Mutating a helical minibinder against an oomycete ubiquitin-like protease domain

The surface covered by this binder ran from an acidic helical stretch, across a partly hydrophobic patch beside a phenylalanine-bearing loop, to a region of tryptophans and polar side chains. It belonged to an oomycete protein containing a ubiquitin-like protease family domain, and the sequence here may be just one domain of that protein.

Target sequence: MAVTQVLNYHDVQLYDSDVALFATRQWLNDNAINFYLQFLTHDALNGGAVADLLLMDPAVVSCMMLQCDDDDEYEDLGRGLTLDSKRVCFIPMNDNDQFGGESTHWSLLVYRRDERTFAHYDSSSGHNAHAAKRIMAEFEKMLRLCGAVDGHAAKATFVDVRETPQQRNGYDCGMYVLVITEYLCRKYVHEQQQQRGDGGNAEPMPSMQAFVTPERVTRTRLEMPALVQRLRREQQAAGGHR

The starting design was a minibinder of 73 residues, with three helices and an arginine-rich tail.

Starting sequence: MLELIRKMAELFEDMMENGGNSEKQAEYLQLFHEFKQEYKSGPPEEKKEGKKEYKKFLDFMLEMFRRFRRRRR

Here is the predicted structure of the unmutated complex.
């Protein structure tokens, strides 16, 4: 019962029990996933192209799937997410379909507005494809109702990405979501800089397979406690003394 | 209207802590339907209060999702 809040980072209230999930061989919860997504959004990524990206809180995805009923609830949620301003939406997802249900697997669904495509990245290939299609249907409904997509637009395409790096254990699925998300965000920002002509002599991005490795996944997990402590120190220094 | 959203919150919390089933979920949806009917049919000040209470409930729901352990340790 003695759970201690260790960091209040943007809208994330992070507890010592959440941080412990990174450093151990345990499955990540919603809060741990959302923490890293907020870190990517606010600290790790730079440049104007970051405004094009939505990295969704898994709790908000659950709210969309389990609480939205009438059109105005979908519209309000989509407007609150400012979907009309986002070109790429990252949707962390799991296979749970009821309140209080347990899930067995995290995967990632990515919507790209220009291509009208939902790409599903599953580090345990094939596991979540059915759940991903359900989430796509709900997200597309939200896009139309909030006006981010024309109500008469053709249905988006679903792609299950066969080349997705595969996890080698039973507990890293959440980390694969985070590291794949990081890769795709950095690739997007890099590509936008090149297309706009202000990238200069930027180094090329590696392939996803070269970036998303078991070694990077493990390193990223082990670095989280130190990252949390660094962010705590930065907030205390910025807030002054007492 | 406040009684309905309180019942919704109790049932939601019960489902998150003790597990959902089709019967609890149907009851929850019925309460939600009744709540929406009450505030949508009221005068403007009641509609505003209903929206405010619903947003507070959503904030509670999001907090429950974020802290709830969906995967077993």
């Amino acid at each position: 019962m003695a759970v201690t809040q260790v960091l209040n980072y943007h809208d994330v209230q992070l507890y010592d029990s959440d941080v412990a999930l990174f450093a151990t061989r345990q499955w990540l919860n919603d809060n741990a996933i959302n923490f890293y997504l907020q870190f990517l959004t606010h600290d790790a990524l730079n440049g104007g192209a970051v405004a094009d990206l939505l990295l969704m809180d898994p709790a908000v995805v659950s709210c969309m799937m389990l609480q939205c009923d009438d059109d105005d609830e979908y519209e309000d949620l989509g407007r609150g997410l400012t979907l009309d301003s986002k070109r790429v939406c990252f949707i962390p997802m799991n296979d749970n379909d009821q309140f209080g249900g347990e899930s067995t697997h995290w995967s990632l669904l990515v919507y790209r507005r220009d291509e009208r495509t939902f790409a599903h990245y599953d580090s345990s290939s094939g596991h979540n494809a059915h759940a991903a299609k359900r989430i796509m249907a709900e997200f597309e409904k939200m896009l139309r109702l909030c006006g981010a997509v024309d109500g008469h637009a053709a249905k988006a395409t679903f792609v299950d990405v066969r080349e997705t790096p595969q996890q080698r254990n039973g507990y890293d699925c959440g980390m694969y979501v985070l590291v794949i998300t990081e890769y795709l965000c950095r690739k997007y920002v890099h590509e936008q800089q090149q297309q706009r002509g202000d990238g200069g002599n930027a180094e090329p991005m590696p392939s996803m397979q070269a970036f998303v490795t078991p070694e990077r996944v493990t390193r990223t997990r082990l670095e989280m406690p130190a990252l949390v402590q660094r962010l705590r120190r930065e907030q205390q220094a910025a807030g002054g003394h007492r | 209207m406040l009684e309905l959203i309180r019942k919704m919150a109790e049932l939601f919390e019960d489902m998150m802590e003790n597990g959902g089933n089709s019967e609890k979920q149907a009851e929850y949806l019925q309460l939600f339907h009744e709540f929406k009917q009450e505030y949508k049919s009221g005068p403007p000040e009641e509609k505003k209060e209903g929206k405010k209470e619903y947003k507070k409930f959503l904030d509670f729901m999001l907090e429950m999702f974020r802290r709830f352990r969906r995967r077993r340790r």

All structures and binding outcomes here were computed, not measured. Each step was made on the best design so far, called the template, and compared with it.

Step 1 changed methionine 61 to leucine and phenylalanine 65 to valine in the binder's third helix, and predicted affinity was far lower. Met61 had rested against the target's Gln67 and Phe99, and Phe65 against its Ala59, Ser62, Cys63, Leu66 and Phe99. The variant could not be placed reliably. The shorter side chains may have left this patch underfilled, though neither mutation was tested alone.

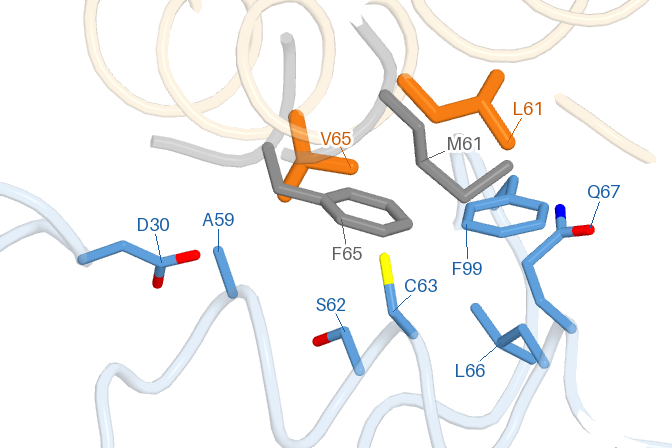
Phenylalanine 65 to valine and methionine 61 to leucine, with old side chains in gray, new ones in orange, and target residues including Cys63, Gln67 and Phe99 in blue. Here and below, any dashes link polar atoms that lie close in one sampled model; the text counts only contacts that most of the models share.

Step 2 changed phenylalanine 32 to methionine in the second helix and arginine 72 to histidine in the tail. The modelled interaction got much weaker. Phe32 had leaned on target Gln67 and Glu73, whereas Met32 only grazed Gln67 and Asp69. His72 gave up arginine's salt bridge to target Glu102, instead touching Trp27 and hydrogen bonding to the Gly170 backbone. Elsewhere, binder Tyr54 gained a hydrogen bond to Glu73, and binder Lys36 lost its bridge to Asp70. Either mutation could have caused the drop.

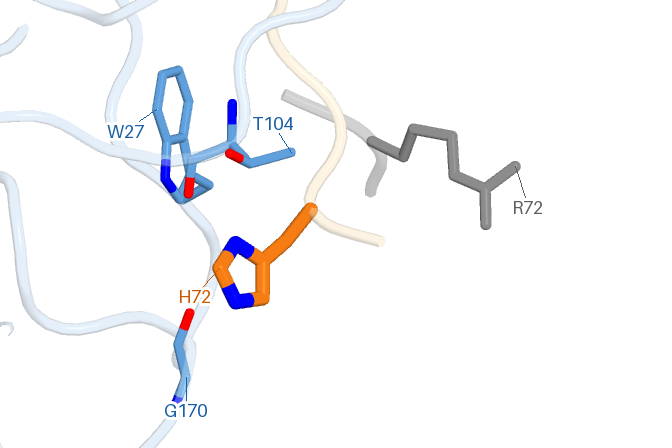
Arginine 72 to histidine near target Trp27, Thr104 and Gly170, with the old binder laid onto the new pose.

In step 3, lysine 40 to asparagine in the second helix made the design far less likely to bind, by the model. Lys40 had formed salt bridges with the target's Asp70 and Asp72, and the variant had no dependable bound arrangement. A short, neutral amide probably could not replace a long, positive side chain at this acidic edge.

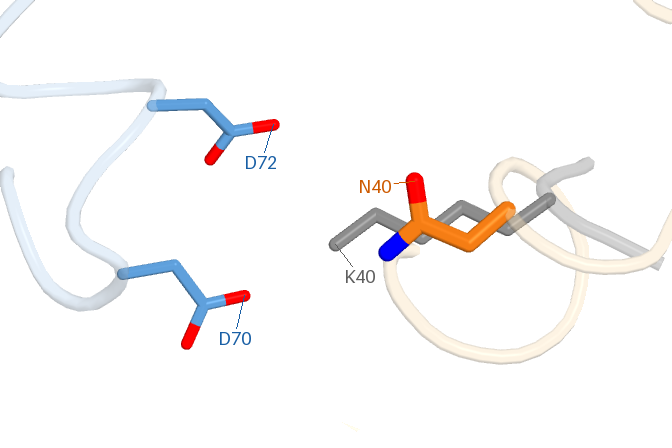
Lysine 40 to asparagine beside target Asp70 and Asp72, with the variant overlaid on the earlier pose.

Step 4 combined leucine 58 to glutamine with methionine 61 to proline, both in the third helix, and predicted affinity fell sharply. Leu58 had only brushed target Cys63 and Gln67, while Met61 had sat against Gln67 and Phe99. No convincing complex emerged. Proline lacks the backbone hydrogen that a helix relies on, so distortion was plausible, although the polar glutamine may also have contributed.

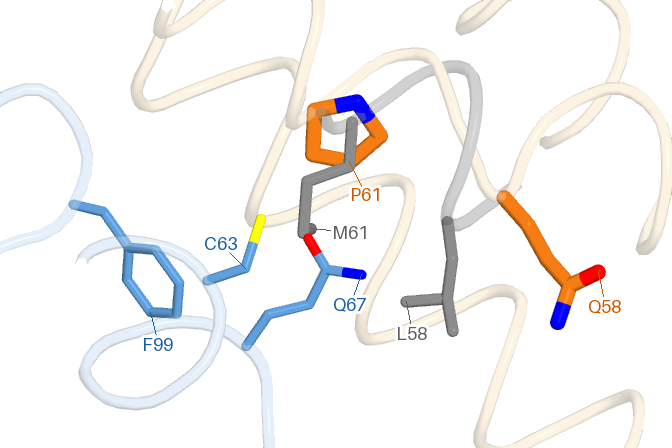
Methionine 61 to proline and leucine 58 to glutamine, with target Cys63, Gln67 and Phe99.

Step 5, leucine 62 to phenylalanine in the same helix, gave a much weaker modelled interaction. Leu62 had touched target Ala59 and Val60, and the ring kept those partners while adding Cys63. The contacts did not explain the loss, though the ring may have been too bulky there.

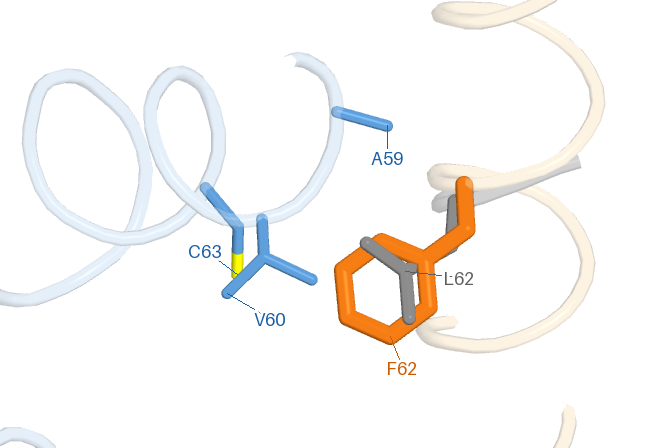
Leucine 62 to phenylalanine beside target Ala59, Val60 and Cys63.

Step 6 changed phenylalanine 65 to tryptophan, and predicted affinity was much lower. Trp65 still met target Ala59, Ser62 and Phe99 but lost Cys63 and Leu66, while binder Gln25 gained a hydrogen bond to the Phe99 backbone. The patch apparently called for a particular shape, which the larger ring matched poorly.

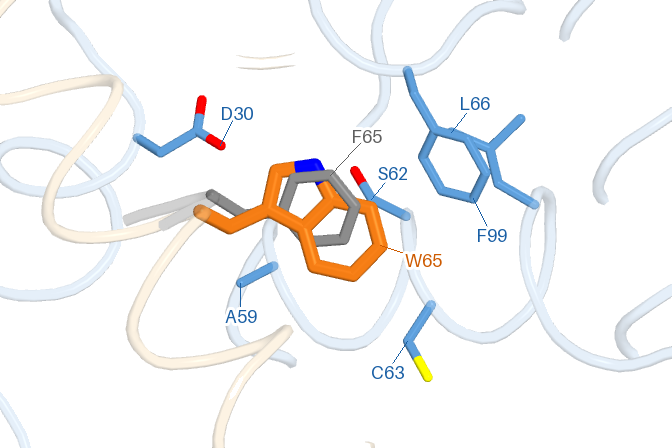
Phenylalanine 65 to tryptophan among target Ala59, Ser62, Cys63, Leu66 and Phe99.

Step 7 changed arginine 67 to alanine and phenylalanine 68 to leucine at the end of the third helix. By the model, binding became far less likely. The arginine had lain against target Tyr15 and the phenylalanine against Gly100, and the variant's position on the target was uncertain. Trimming both side chains may have removed support where the helix met the tail.

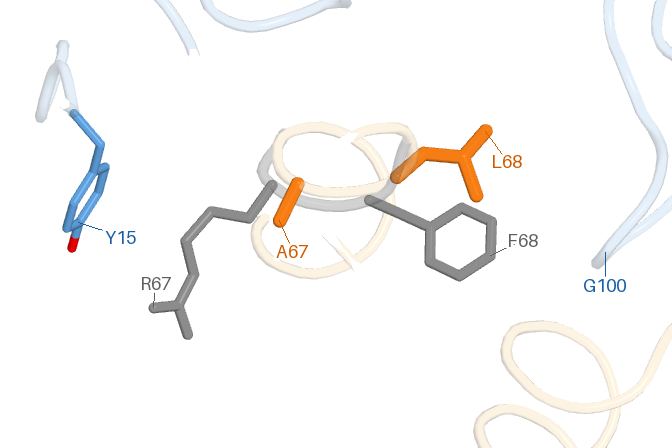
Arginine 67 to alanine and phenylalanine 68 to leucine, with target Tyr15 and Gly100.

Step 8 changed phenylalanine 32 to asparagine, and the modelled interaction got stronger. Where the ring had pressed against target Gln67 and Glu73, Asn32 hydrogen bonded to Gln67 and Asp69. Binder Tyr54 gained packing and a hydrogen bond with Glu73, while binder Lys36 lost its bridge to Asp70. Similar shifts had accompanied step 2, so the likelier explanation was the amide itself, which could bond with these polar neighbours as phenylalanine and methionine could not. This variant became the template.

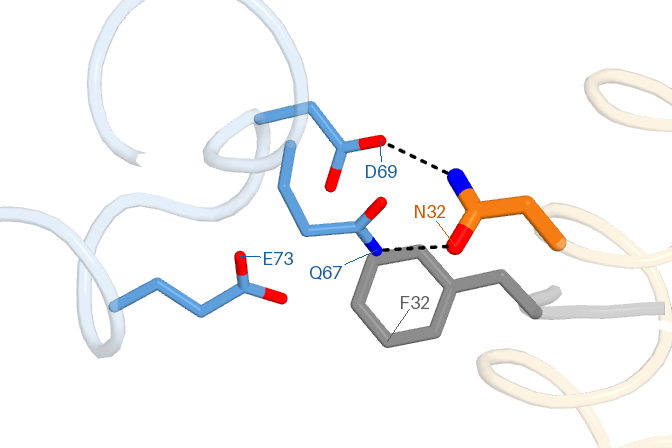
Phenylalanine 32 to asparagine beside target Gln67, Asp69 and Glu73.

Step 9 paired glutamine 25 to asparagine in the second helix with arginine 71 to phenylalanine in the tail, and predicted affinity was higher. Both old side chains had made only glancing contact in the template. Asn25 hydrogen bonded to target Gln98 and the Phe99 backbone and lay against Phe99, while Phe71 settled against Trp27, Ser103 and Trp106, plausibly good company for an aromatic ring. Binder Gly20 gained a backbone hydrogen bond with target Gly100, and binder Arg66 and Arg69 reached target Asn31 and Asp30, respectively. Binder Met16 lost touch with Phe99, as did binder Phe68 with Gly100. Both mutations were carried forward, their separate contributions unknown.

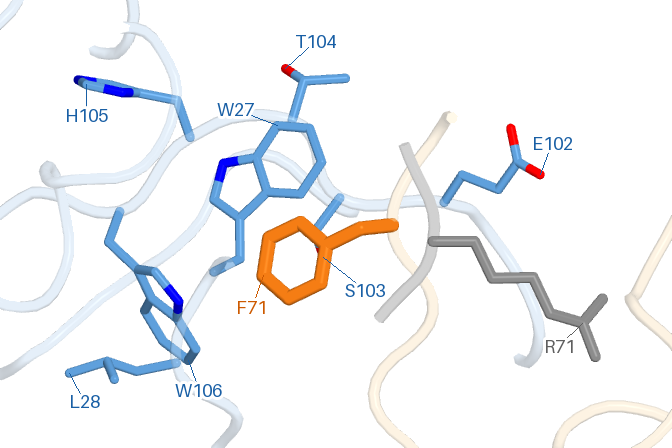
Arginine 71 to phenylalanine among target residues including Trp27, Ser103 and Trp106.

With phenylalanine 65 to lysine in step 10, the modelled interaction became far weaker. The ring had covered target Ala59, Ser62, Leu66 and Phe99, and the lysine variant found no reliable placement. Losing the ring and putting a charge on a largely nonpolar patch were both probably costly.

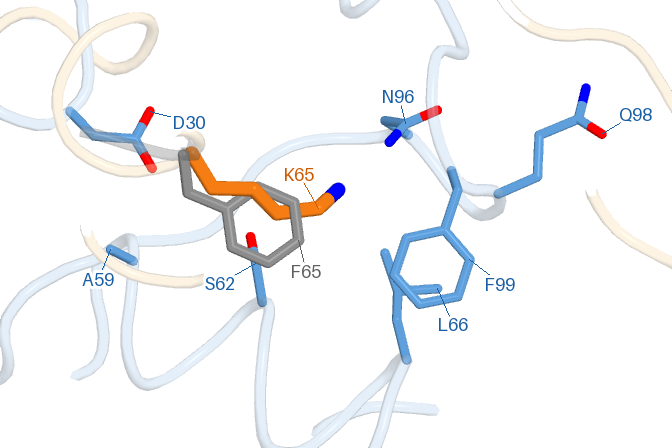
Phenylalanine 65 to lysine near target Ala59, Ser62, Leu66 and Phe99, with the variant overlaid on the earlier pose.

Step 11 changed glycine 20 to asparagine, tyrosine 54 to histidine, phenylalanine 65 to glycine and arginine 70 to glutamate. Predicted affinity dropped steeply. Gly20, in the loop after the first helix, had bonded to the target's Gly100 backbone, and Tyr54, in the third helix, to Gln67 and Glu73. Arg70 in the tail had touched target Gly100 and Glu102 and paired with the Ser103 backbone. No trustworthy complex was obtained. Removing the ring at 65 and placing an acid near Glu102 were both suspects, but the causes could not be separated.

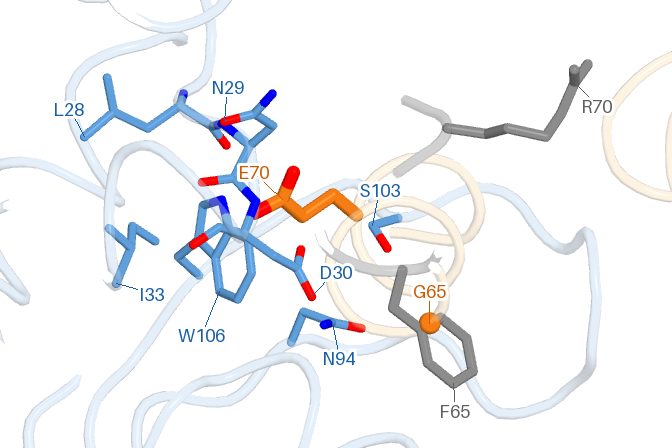
Arginine 70 to glutamate and phenylalanine 65 to glycine, overlaid on the earlier pose, with target residues including Asp30, Ser103 and Trp106.

Step 12, phenylalanine 57 to glutamate in the third helix, left the design much less likely to bind, by the model. Phe57 had only skimmed target Gln67, so its contacts did not explain why the variant lacked a clear binding position. The ring may have supported the binder's own fold.

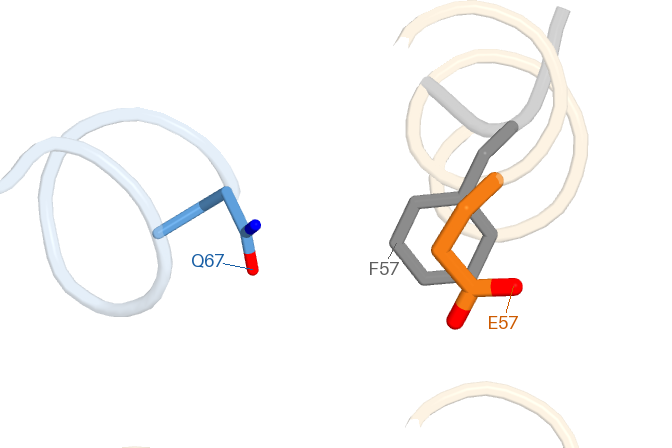
Phenylalanine 57 to glutamate near target Gln67.

Step 13 changed arginine 72 to lysine, and predicted affinity was essentially unchanged. Both residues rested on target Glu102 and Thr104 and made a backbone hydrogen bond with Ser103, suggesting that either long, positive side chain would serve. The template was kept.

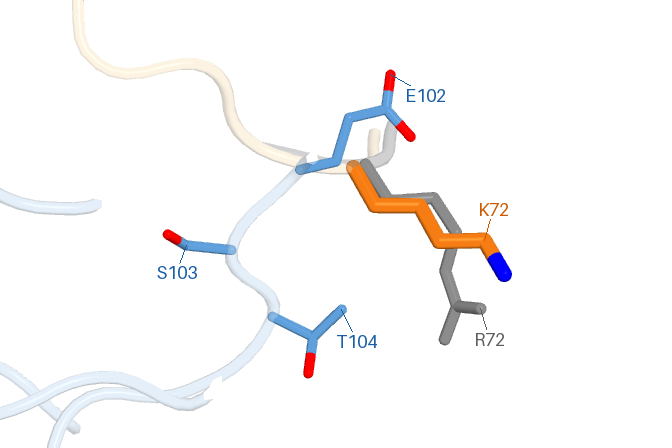
Arginine 72 to lysine beside target Glu102, Ser103 and Thr104.

Step 14 brought together phenylalanine 12 to leucine, proline 43 to threonine, leucine 62 to isoleucine and arginine 72 to lysine. The modelled interaction grew stronger. Leu12 in the first helix kept the contact with target Phe99, loop position 43 still had no steady target partner, and Lys72 behaved as in step 13. Ile62 kept target Val60 and exchanged Ala59 for Cys63. Binder Met61 also reached Cys63, binder Arg66 gained a salt bridge to target Asp11, and binder Phe71 added target Asn29. Phenylalanine at 62 had touched Cys63 too, so that contact alone was an unlikely explanation. No single mutation could be credited, and all four entered the template.

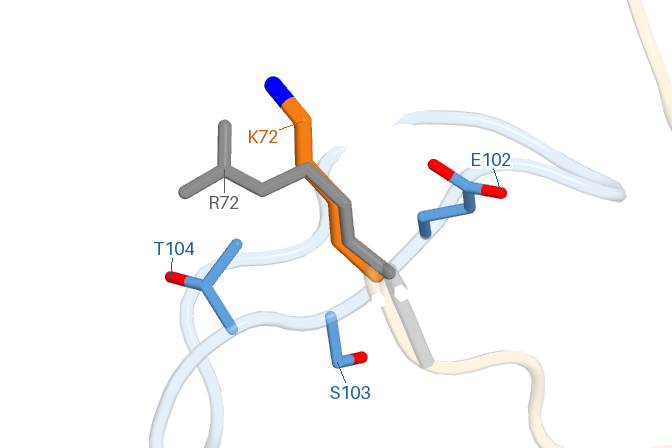
Arginine 72 to lysine, shown with target Glu102, Ser103 and Thr104.

Step 15 changed leucine 12 to aspartate, methionine 15 to phenylalanine, phenylalanine 65 to leucine and phenylalanine 71 to tyrosine, and predicted affinity was far lower. Binder Leu12, Met15 and Phe65 had all gathered around target Phe99, while Phe71 lay by Trp27 and Trp106. The variant could not be positioned with any certainty. Disruption of the nonpolar cluster around Phe99 was a reasonable guess, though the added hydroxyl at 71 could also have mattered.

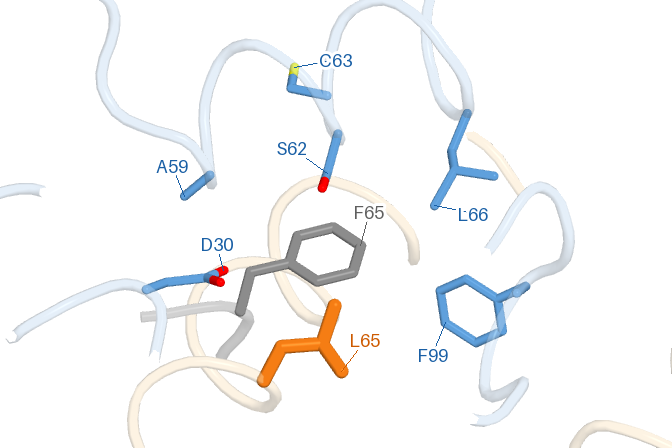
Phenylalanine 65 to leucine among target Ala59, Ser62, Cys63, Leu66 and Phe99.

In step 16, tyrosine 54 to methionine made the modelled interaction weaker. Met54 touched target Asp70 and Glu73 but lacked tyrosine's hydrogen bonds to Gln67 and Glu73. Binder Lys36 also lost its bond to the Gln67 backbone, and binder Lys40 and Lys51 lost their respective salt bridges to Asp70 and Asp76. New contacts from binder Tyr39 and Lys51 to target Asp72, and from binder Asn25 to Gln98, apparently did not make up for that polar network.

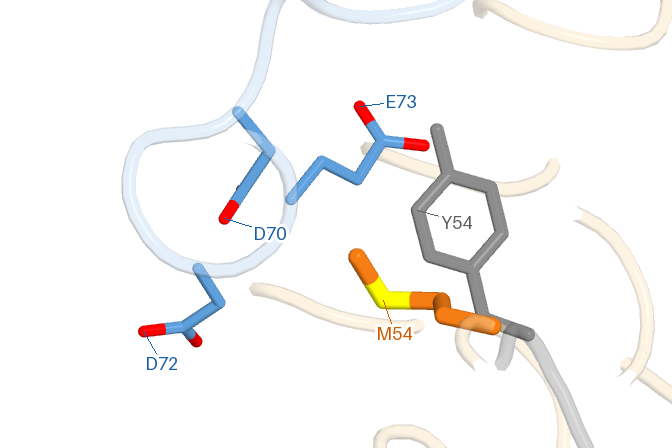
Tyrosine 54 to methionine near target Asp70, Asp72 and Glu73, with the old binder laid onto the new pose.

The best design was the template from step 14, with far higher predicted affinity than the start and a confidently modelled interface. It carried Leu12, Asn25, Asn32, Thr43, Ile62, Phe71 and Lys72.

Final sequence: MLELIRKMAELLEDMMENGGNSEKNAEYLQLNHEFKQEYKSGTPEEKKEGKKEYKKFLDFMIEMFRRFRRFKR

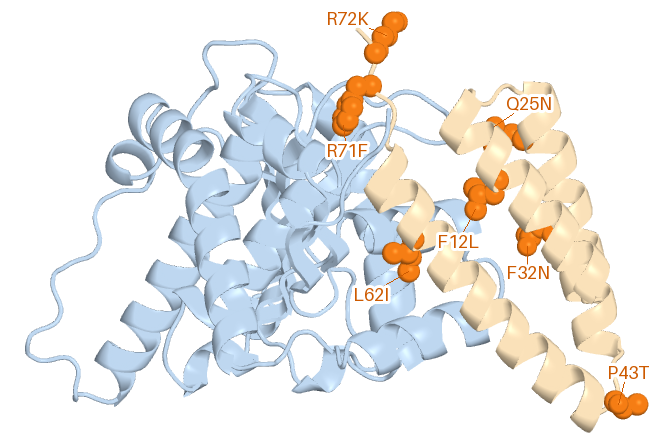
The whole final complex, with the target in pale blue, the binder in pale orange and side chains that differ from the start as orange spheres.

The predictions favored a closely fitted nonpolar centre, with binder Leu12, Met15, Tyr28, Met61 and Phe65 around target Phe99, and a medium aliphatic side chain at 62 against target Val60. Every design that replaced Phe65 fared far worse, although only tryptophan and lysine were tested alone. Around target Gln67 and the acidic stretch, they favored hydrogen bonding from binder Asn32 and Tyr54 and positive charge from Lys36, Lys40 and Lys51. They also favored Asn25 by the target's Phe99 loop together with Phe71 by its tryptophans, and accepted arginine or lysine at 72. They argued against phenylalanine at 32 or 62, a short neutral residue at 40, methionine at 54 and an acid at 57, and, less certainly, against proline within the third helix or smaller side chains at its end.